Editing a minibinder against calmodulin

Calmodulin, the target: MADSLTEEQVSEFKEAFSLFDKDGDGEITTKELGTVMRSLGQNPSESELQDMINEVDSDNNGTIDFPEFLTMMARKMKDTDSEEEIREAFKVFDRDNNGFISAAELRHVMTSIGEKLTDDEVDEMIHEADQDGDGRIDYNEFVQLMMQK

Starting binder: MSKRLRKKLISYIYAETALKRARRNGGADRLWDQIWAYVMSFIANGGRERAALESFRPILRLVQ

Modelled complex:
Amino acid sequence: MADSLTEEQVSEFKEAFSLFDKDGDGEITTKELGTVMRSLGQNPSESELQDMINEVDSDNNGTIDFPEFLTMMARKMKDTDSEEEIREAFKVFDRDNNGFISAAELRHVMTSIGEKLTDDEVDEMIHEADQDGDGRIDYNEFVQLMMQK
Amino acid sequence: MSKRLRKKLISYIYAETALKRARRNGGADRLWDQIWAYVMSFIANGGRERAALESFRPILRLVQ
Repeated sequence: MADSLTEEQVSEFKEAFSLFDKDGDGEITTKELGTVMRSLGQNPSESELQDMINEVDSDNNGTIDFPEFLTMMARKMKDTDSEEEIREAFKVFDRDNNGFISAAELRHVMTSIGEKLTDDEVDEMIHEADQDGDGRIDYNEFVQLMMQK
Repeated sequence: MSKRLRKKLISYIYAETALKRARRNGGADRLWDQIWAYVMSFIANGGRERAALESFRPILRLVQ
């Protein structure tokens, strides 16, 4: 139950599959995979691309279909949903290493990923997560915010 | 917090942890972790490929 993908998640991954399957033929080739990796600033060799396909290609037909892609995405999602991964993520926000996330820290991180939040938006995020009213988010509040659906 | 902002924050968290793993890993696992981070950025940006790339590259720089 905890490991099941929702219909929304499957739909989102189906849409993401189109990033690779430009022809819409239902298969990702090493060529298509390489094109995407180069757009991300990587330059994998043909051998590396083949290794990537072999990681998920159980029938060894040389391509990745959507069920294989979805299986890999679900695997990666399970790897990042652990409480240990959430704890490590907290350290990114807690740059002063004081056990809390401040408004300034939250703004810095969100700006770093290209999101420009107004002061009111940052305050709203802090207020939503700040259960003790001190204007900061401790680790437990952060975990609750991250696990909220 | 709006649903859009929560999704963006979650995507950032997932992308950053995946890229940290990619620095420790080699071979195919490293490359798949980068794809996972990109897919999460794509989803967080409402399925817009160009916006996803613009969001992904700053995350990549944060963890390198």

The structures and binding outcomes here are computed predictions, with no experimental measurements behind them.

Trial 1. W36F edits the binder's second helix, where the tryptophan touches target F13, M73, K76 and M77. Predicted binding is stronger than for the starting design. The smaller ring keeps all but F13 and may fit more easily among the methionines, though contacts elsewhere shift too. This variant becomes the parent sequence, the best so far and the base for further edits.

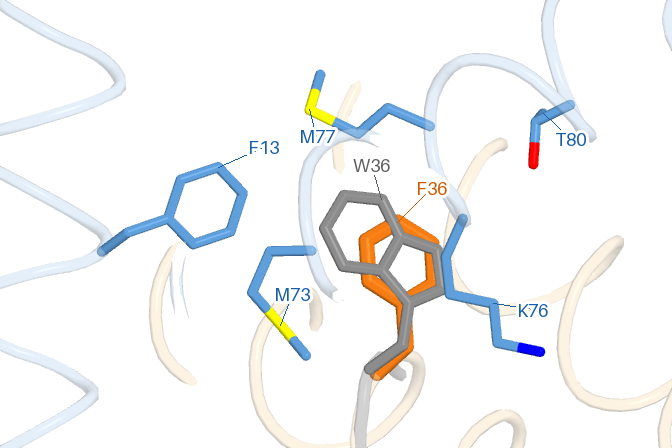
W36F near target F13, M73, K76 and M77, with the old side chain gray, the new one orange and target residues blue. The close-ups each come from a single predicted structure, whose polar contacts are dashed; the discussion ignores those that don't recur across predictions.

Trial 2. P58R replaces a third-helix proline that has no lasting contact with calmodulin. The prediction is a probable improvement. The arginine lies against target I113 and G114, so the gain could come from added contact, from a more regular helix without proline, or both. P58R joins the parent sequence.

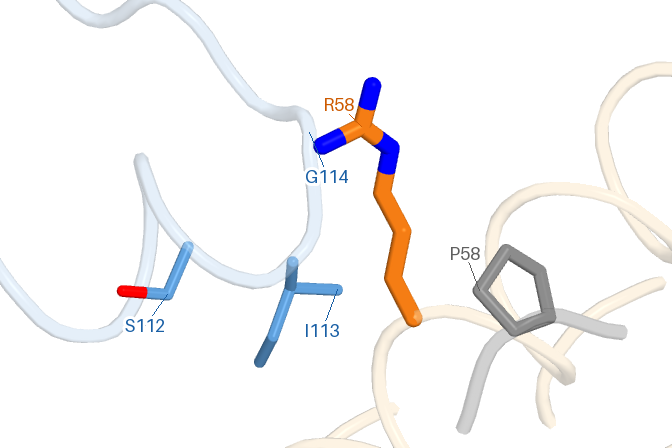
P58R near target S112, I113 and G114, with the old binder overlaid on the new pose.

Trial 3. I13M changes a first-helix isoleucine nestled among target F93, F142 and M146. This variant is expected to bind about as well as the parent sequence. Methionine meets the same residues, suggesting that either hydrophobic shape suits this patch. The binder keeps I13.

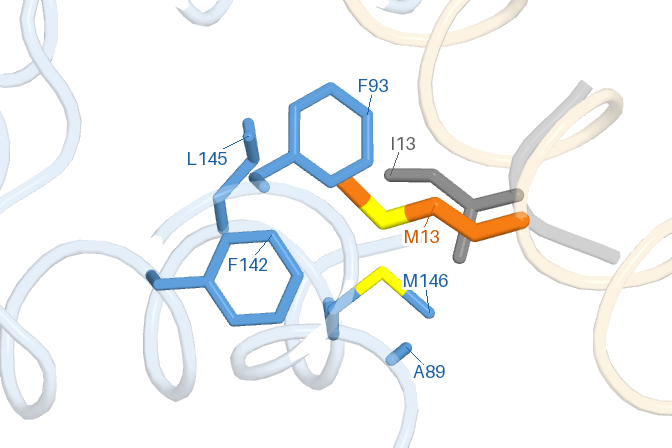
I13M near target F93, F142 and M146.

Trial 4. I59P alters the third helix where it rests on target I113. Modelled binding is down against the parent sequence, and the edit is dropped. Proline makes no persistent target contact, and binder E16 loses touch with target V92. Lacking a backbone NH, proline probably disturbs the helix as well as giving up a hydrophobic contact.

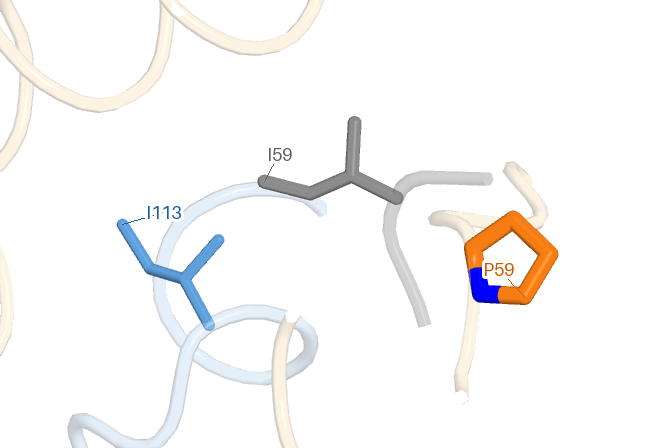
I59P near target I113.

Trial 5. T17I replaces a first-helix threonine lying against target T80 and E85. The computed verdict is neutral, so the threonine stays. Isoleucine retains those neighbors and reaches target A89, but extra hydrophobic surface may be worth little in such polar surroundings.

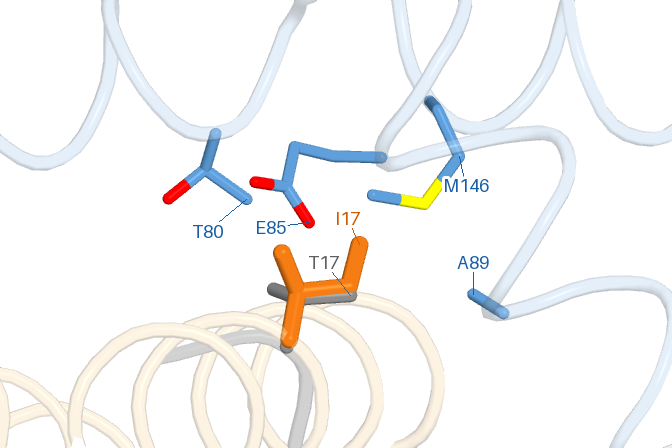
T17I near target T80, E85 and A89.

Trial 6. Y38L removes a second-helix ring that contacts target L19, V36 and L40. Predicted binding seems level with the parent sequence, which is retained. Leucine loses V36 but still meets L19 and L40, apparently covering enough of this nonpolar patch.

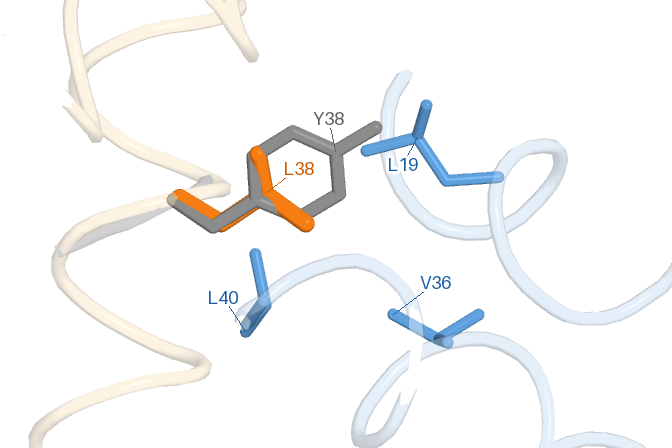
Y38L near target L19, V36 and L40.

Trial 7. L5F enlarges a leucine early in the first helix, beside target E121 and M125. The prediction is a probable wash, and the edit is left out. Phenylalanine touches the same residues, so its extra bulk seems to find nothing more to fill.

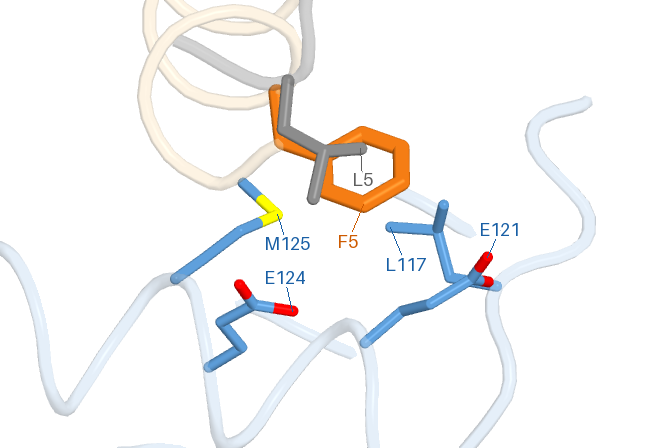
L5F near target E121 and M125.

Trial 8. M40H swaps a second-helix methionine that leans on target F13. The variant is expected to bind about the same, so the methionine remains. Histidine also meets F13, which suggests that this contact tolerates a more polar partner.

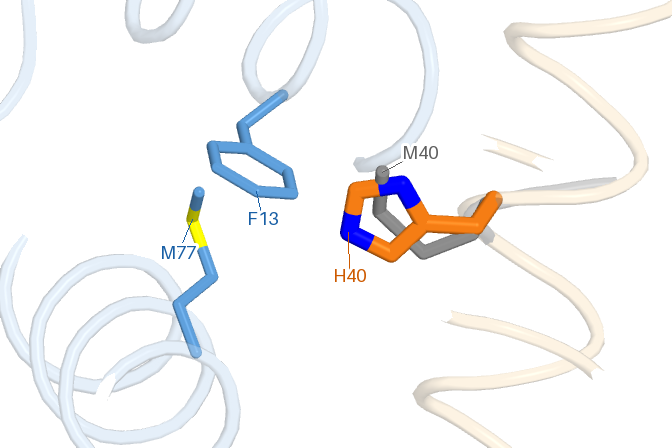
M40H near target F13 and M77.

Trial 9. L5N puts a small amide in place of the leucine touching target E121 and M125. Modelled binding is flat against the parent sequence. Asparagine keeps only M125, and binder M1 loses contacts with target E124, M125 and E128. Taken with L5F, this suggests that the tip of the first helix contributes little. The leucine stays.

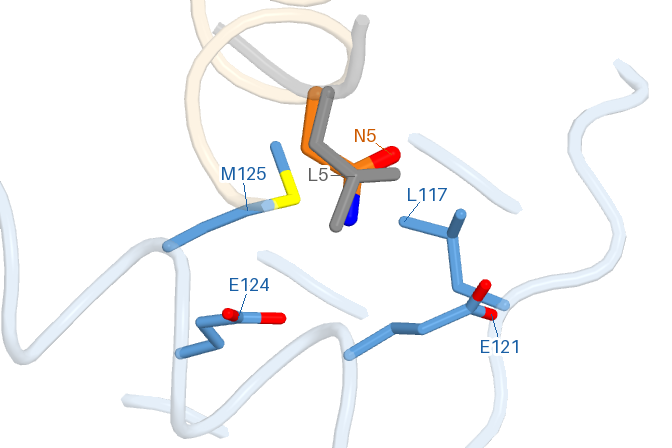
L5N near target E121 and M125.

Trial 10. D29N neutralizes a second-helix aspartate close to the similarly negative target E55. The predicted verdict is neutral, and the edit is not carried forward. Asparagine removes the like-charge pairing and hydrogen bonds to target K76. Both look helpful, but water may already screen the repulsion and compete for the hydrogen bond.

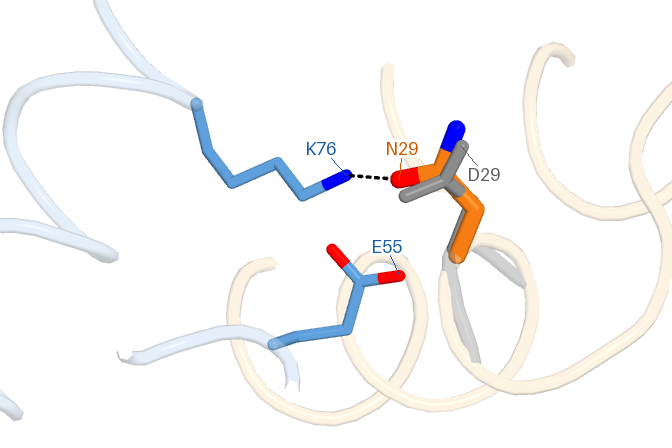
D29N near target E55 and K76.

Trial 11. L9Y enlarges a first-helix leucine seated against target F93, M125 and L145. Computed binding strength is level with the parent sequence, which keeps its leucine. Tyrosine additionally reaches target L106, M110 and F142. The cost of placing a hydroxyl in a nonpolar pocket may cancel the benefit of filling it more fully.

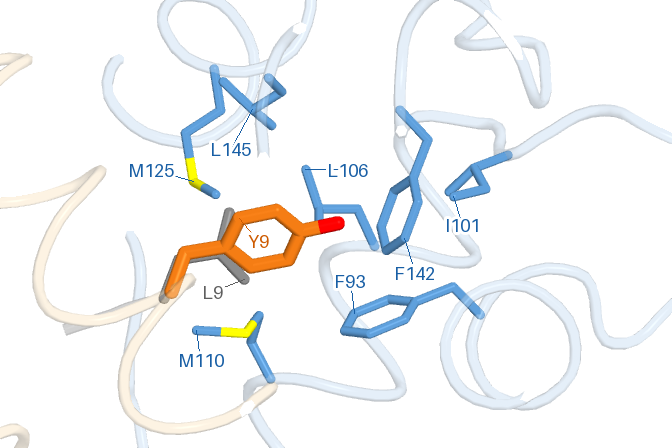
L9Y near target F93, L106, M110, M125, F142 and L145.

Trial 12. A28P changes an alanine at the start of the second helix, next to target D51 and M52. A wash is predicted, and the alanine stays. Proline preserves both contacts. Unlike binder position 59, this site probably tolerates it because a helix's first turn needs no backbone NH for helical hydrogen bonds.

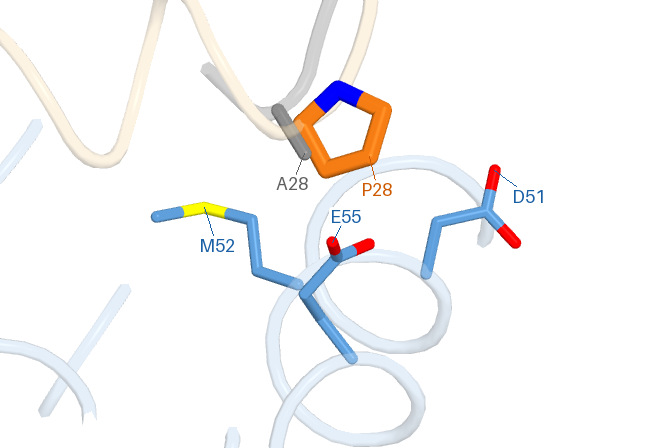
A28P near target D51 and M52.

Trial 13. V39H replaces a second-helix valine surrounded by target F13, A16, F20 and M73. The variant is expected to bind far worse than the parent sequence and is discarded. Histidine reaches target F69 but loses F13 and M73, while binder Y38 and I43 also give up contacts. A larger, polar ring probably fits this tight hydrophobic site poorly.

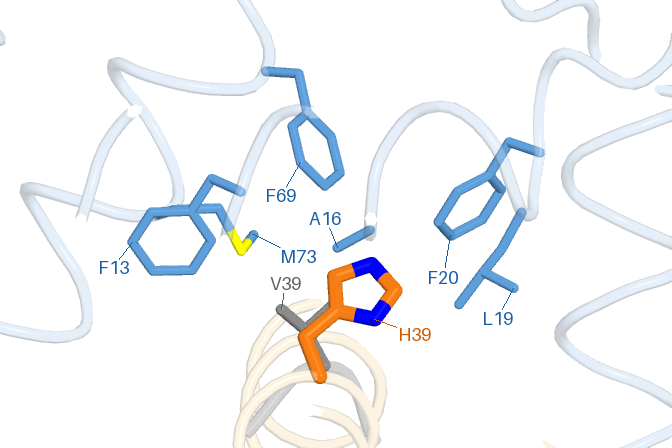
V39H near target F13, A16, F20, F69 and M73.

Trial 14. R21K exchanges a first-helix arginine that touches target D79 and E85 and hydrogen bonds to target T80. Predicted binding is flat, so the arginine is kept. Lysine only grazes the acidic residues and loses the hydrogen bond. Either positive charge is sufficient here, or those contacts may matter little.

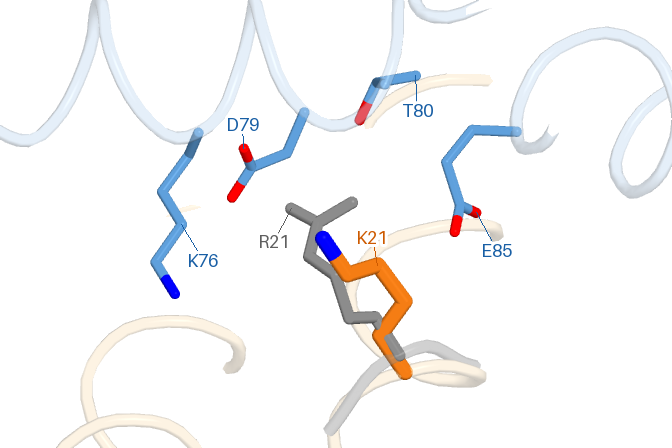
R21K near target D79, T80 and E85.

Trial 15. E16I replaces a first-helix glutamate resting against target V92. The computed verdict is favorable. Isoleucine keeps V92 and adds target F93, while binder K20 and L62 gain contact with target E88 and V92, respectively. A hydrophobic side chain likely suits this patch better than a carboxylate, which is costly to strip of water. E16I joins the parent sequence.

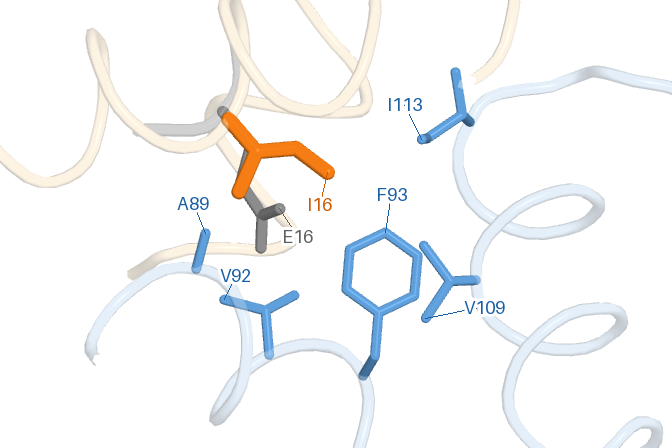
E16I near target V92 and F93.

Trial 16. Y38L is tried on the updated parent sequence, where the tyrosine still contacts target L19, V36 and L40. Predicted binding again seems level. Leucine gives up only V36, reinforcing the inference that the ring is dispensable, but without a gain the edit is not kept.

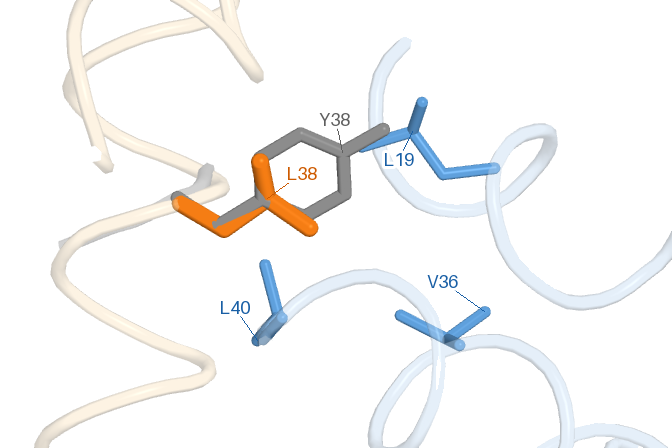
Y38L near target L19, V36 and L40.

Trial 17. V39W substitutes tryptophan for the valine that now touches target F13, A16 and M73. The prediction is a large impairment, and the valine stays. Tryptophan keeps F13 and A16 but trades M73 for target M77. Since polar histidine and largely nonpolar tryptophan both fare badly, excess size is the likeliest shared cause.

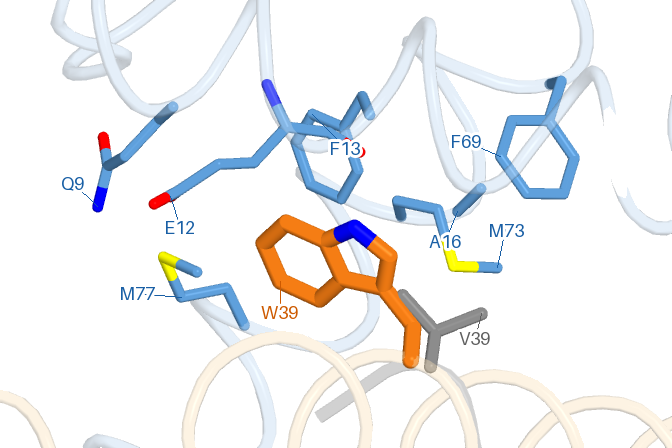
V39W near target F13, A16, M73 and M77.

The best design overall is W36F+P58R+E16I. It is predicted to bind far better than the start, with a confidently modelled interface.

Final binder: MSKRLRKKLISYIYAITALKRARRNGGADRLWDQIFAYVMSFIANGGRERAALESFRRILRLVQ

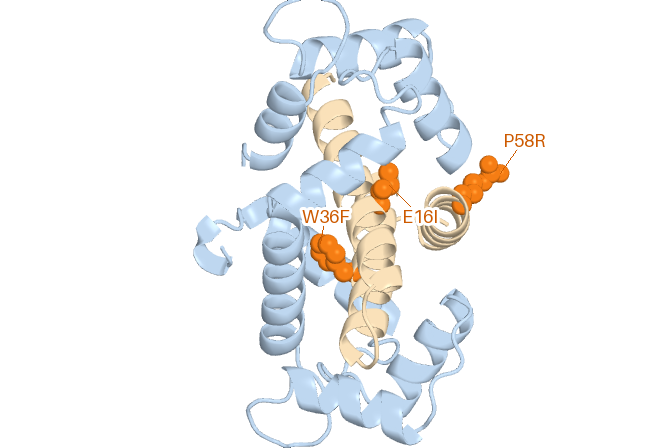
The final complex, with calmodulin pale blue, the binder pale orange and the side chains of W36F+P58R+E16I as orange spheres.

The predictions favor a binder that presents well-fitted hydrophobic side chains to both lobes of calmodulin. On the binder's first helix, L9, I13 and I16 gather around target F93, with isoleucine preferred over glutamate at position 16. On the second, binder F36 and V39 flank target M73, with phenylalanine preferred over tryptophan at 36 and compact valine strongly preferred at 39. Binder position 38 accepts tyrosine or leucine. Binder L31, W32, I35 and F42 extend this hydrophobic face, and binder K7, K8 and K20 form salt bridges with target glutamates, although no trial tests these positions.

On the binder's third helix, the predictions favor arginine at 58 and isoleucine at 59, both against target I113. They argue against proline at either position and, most strongly, against bulky rings at 39. Extra contacts alone, as at binder positions 9 and 17, bring no predicted gain, so the better guide appears to be matching each side chain's size and polarity to the surface it faces.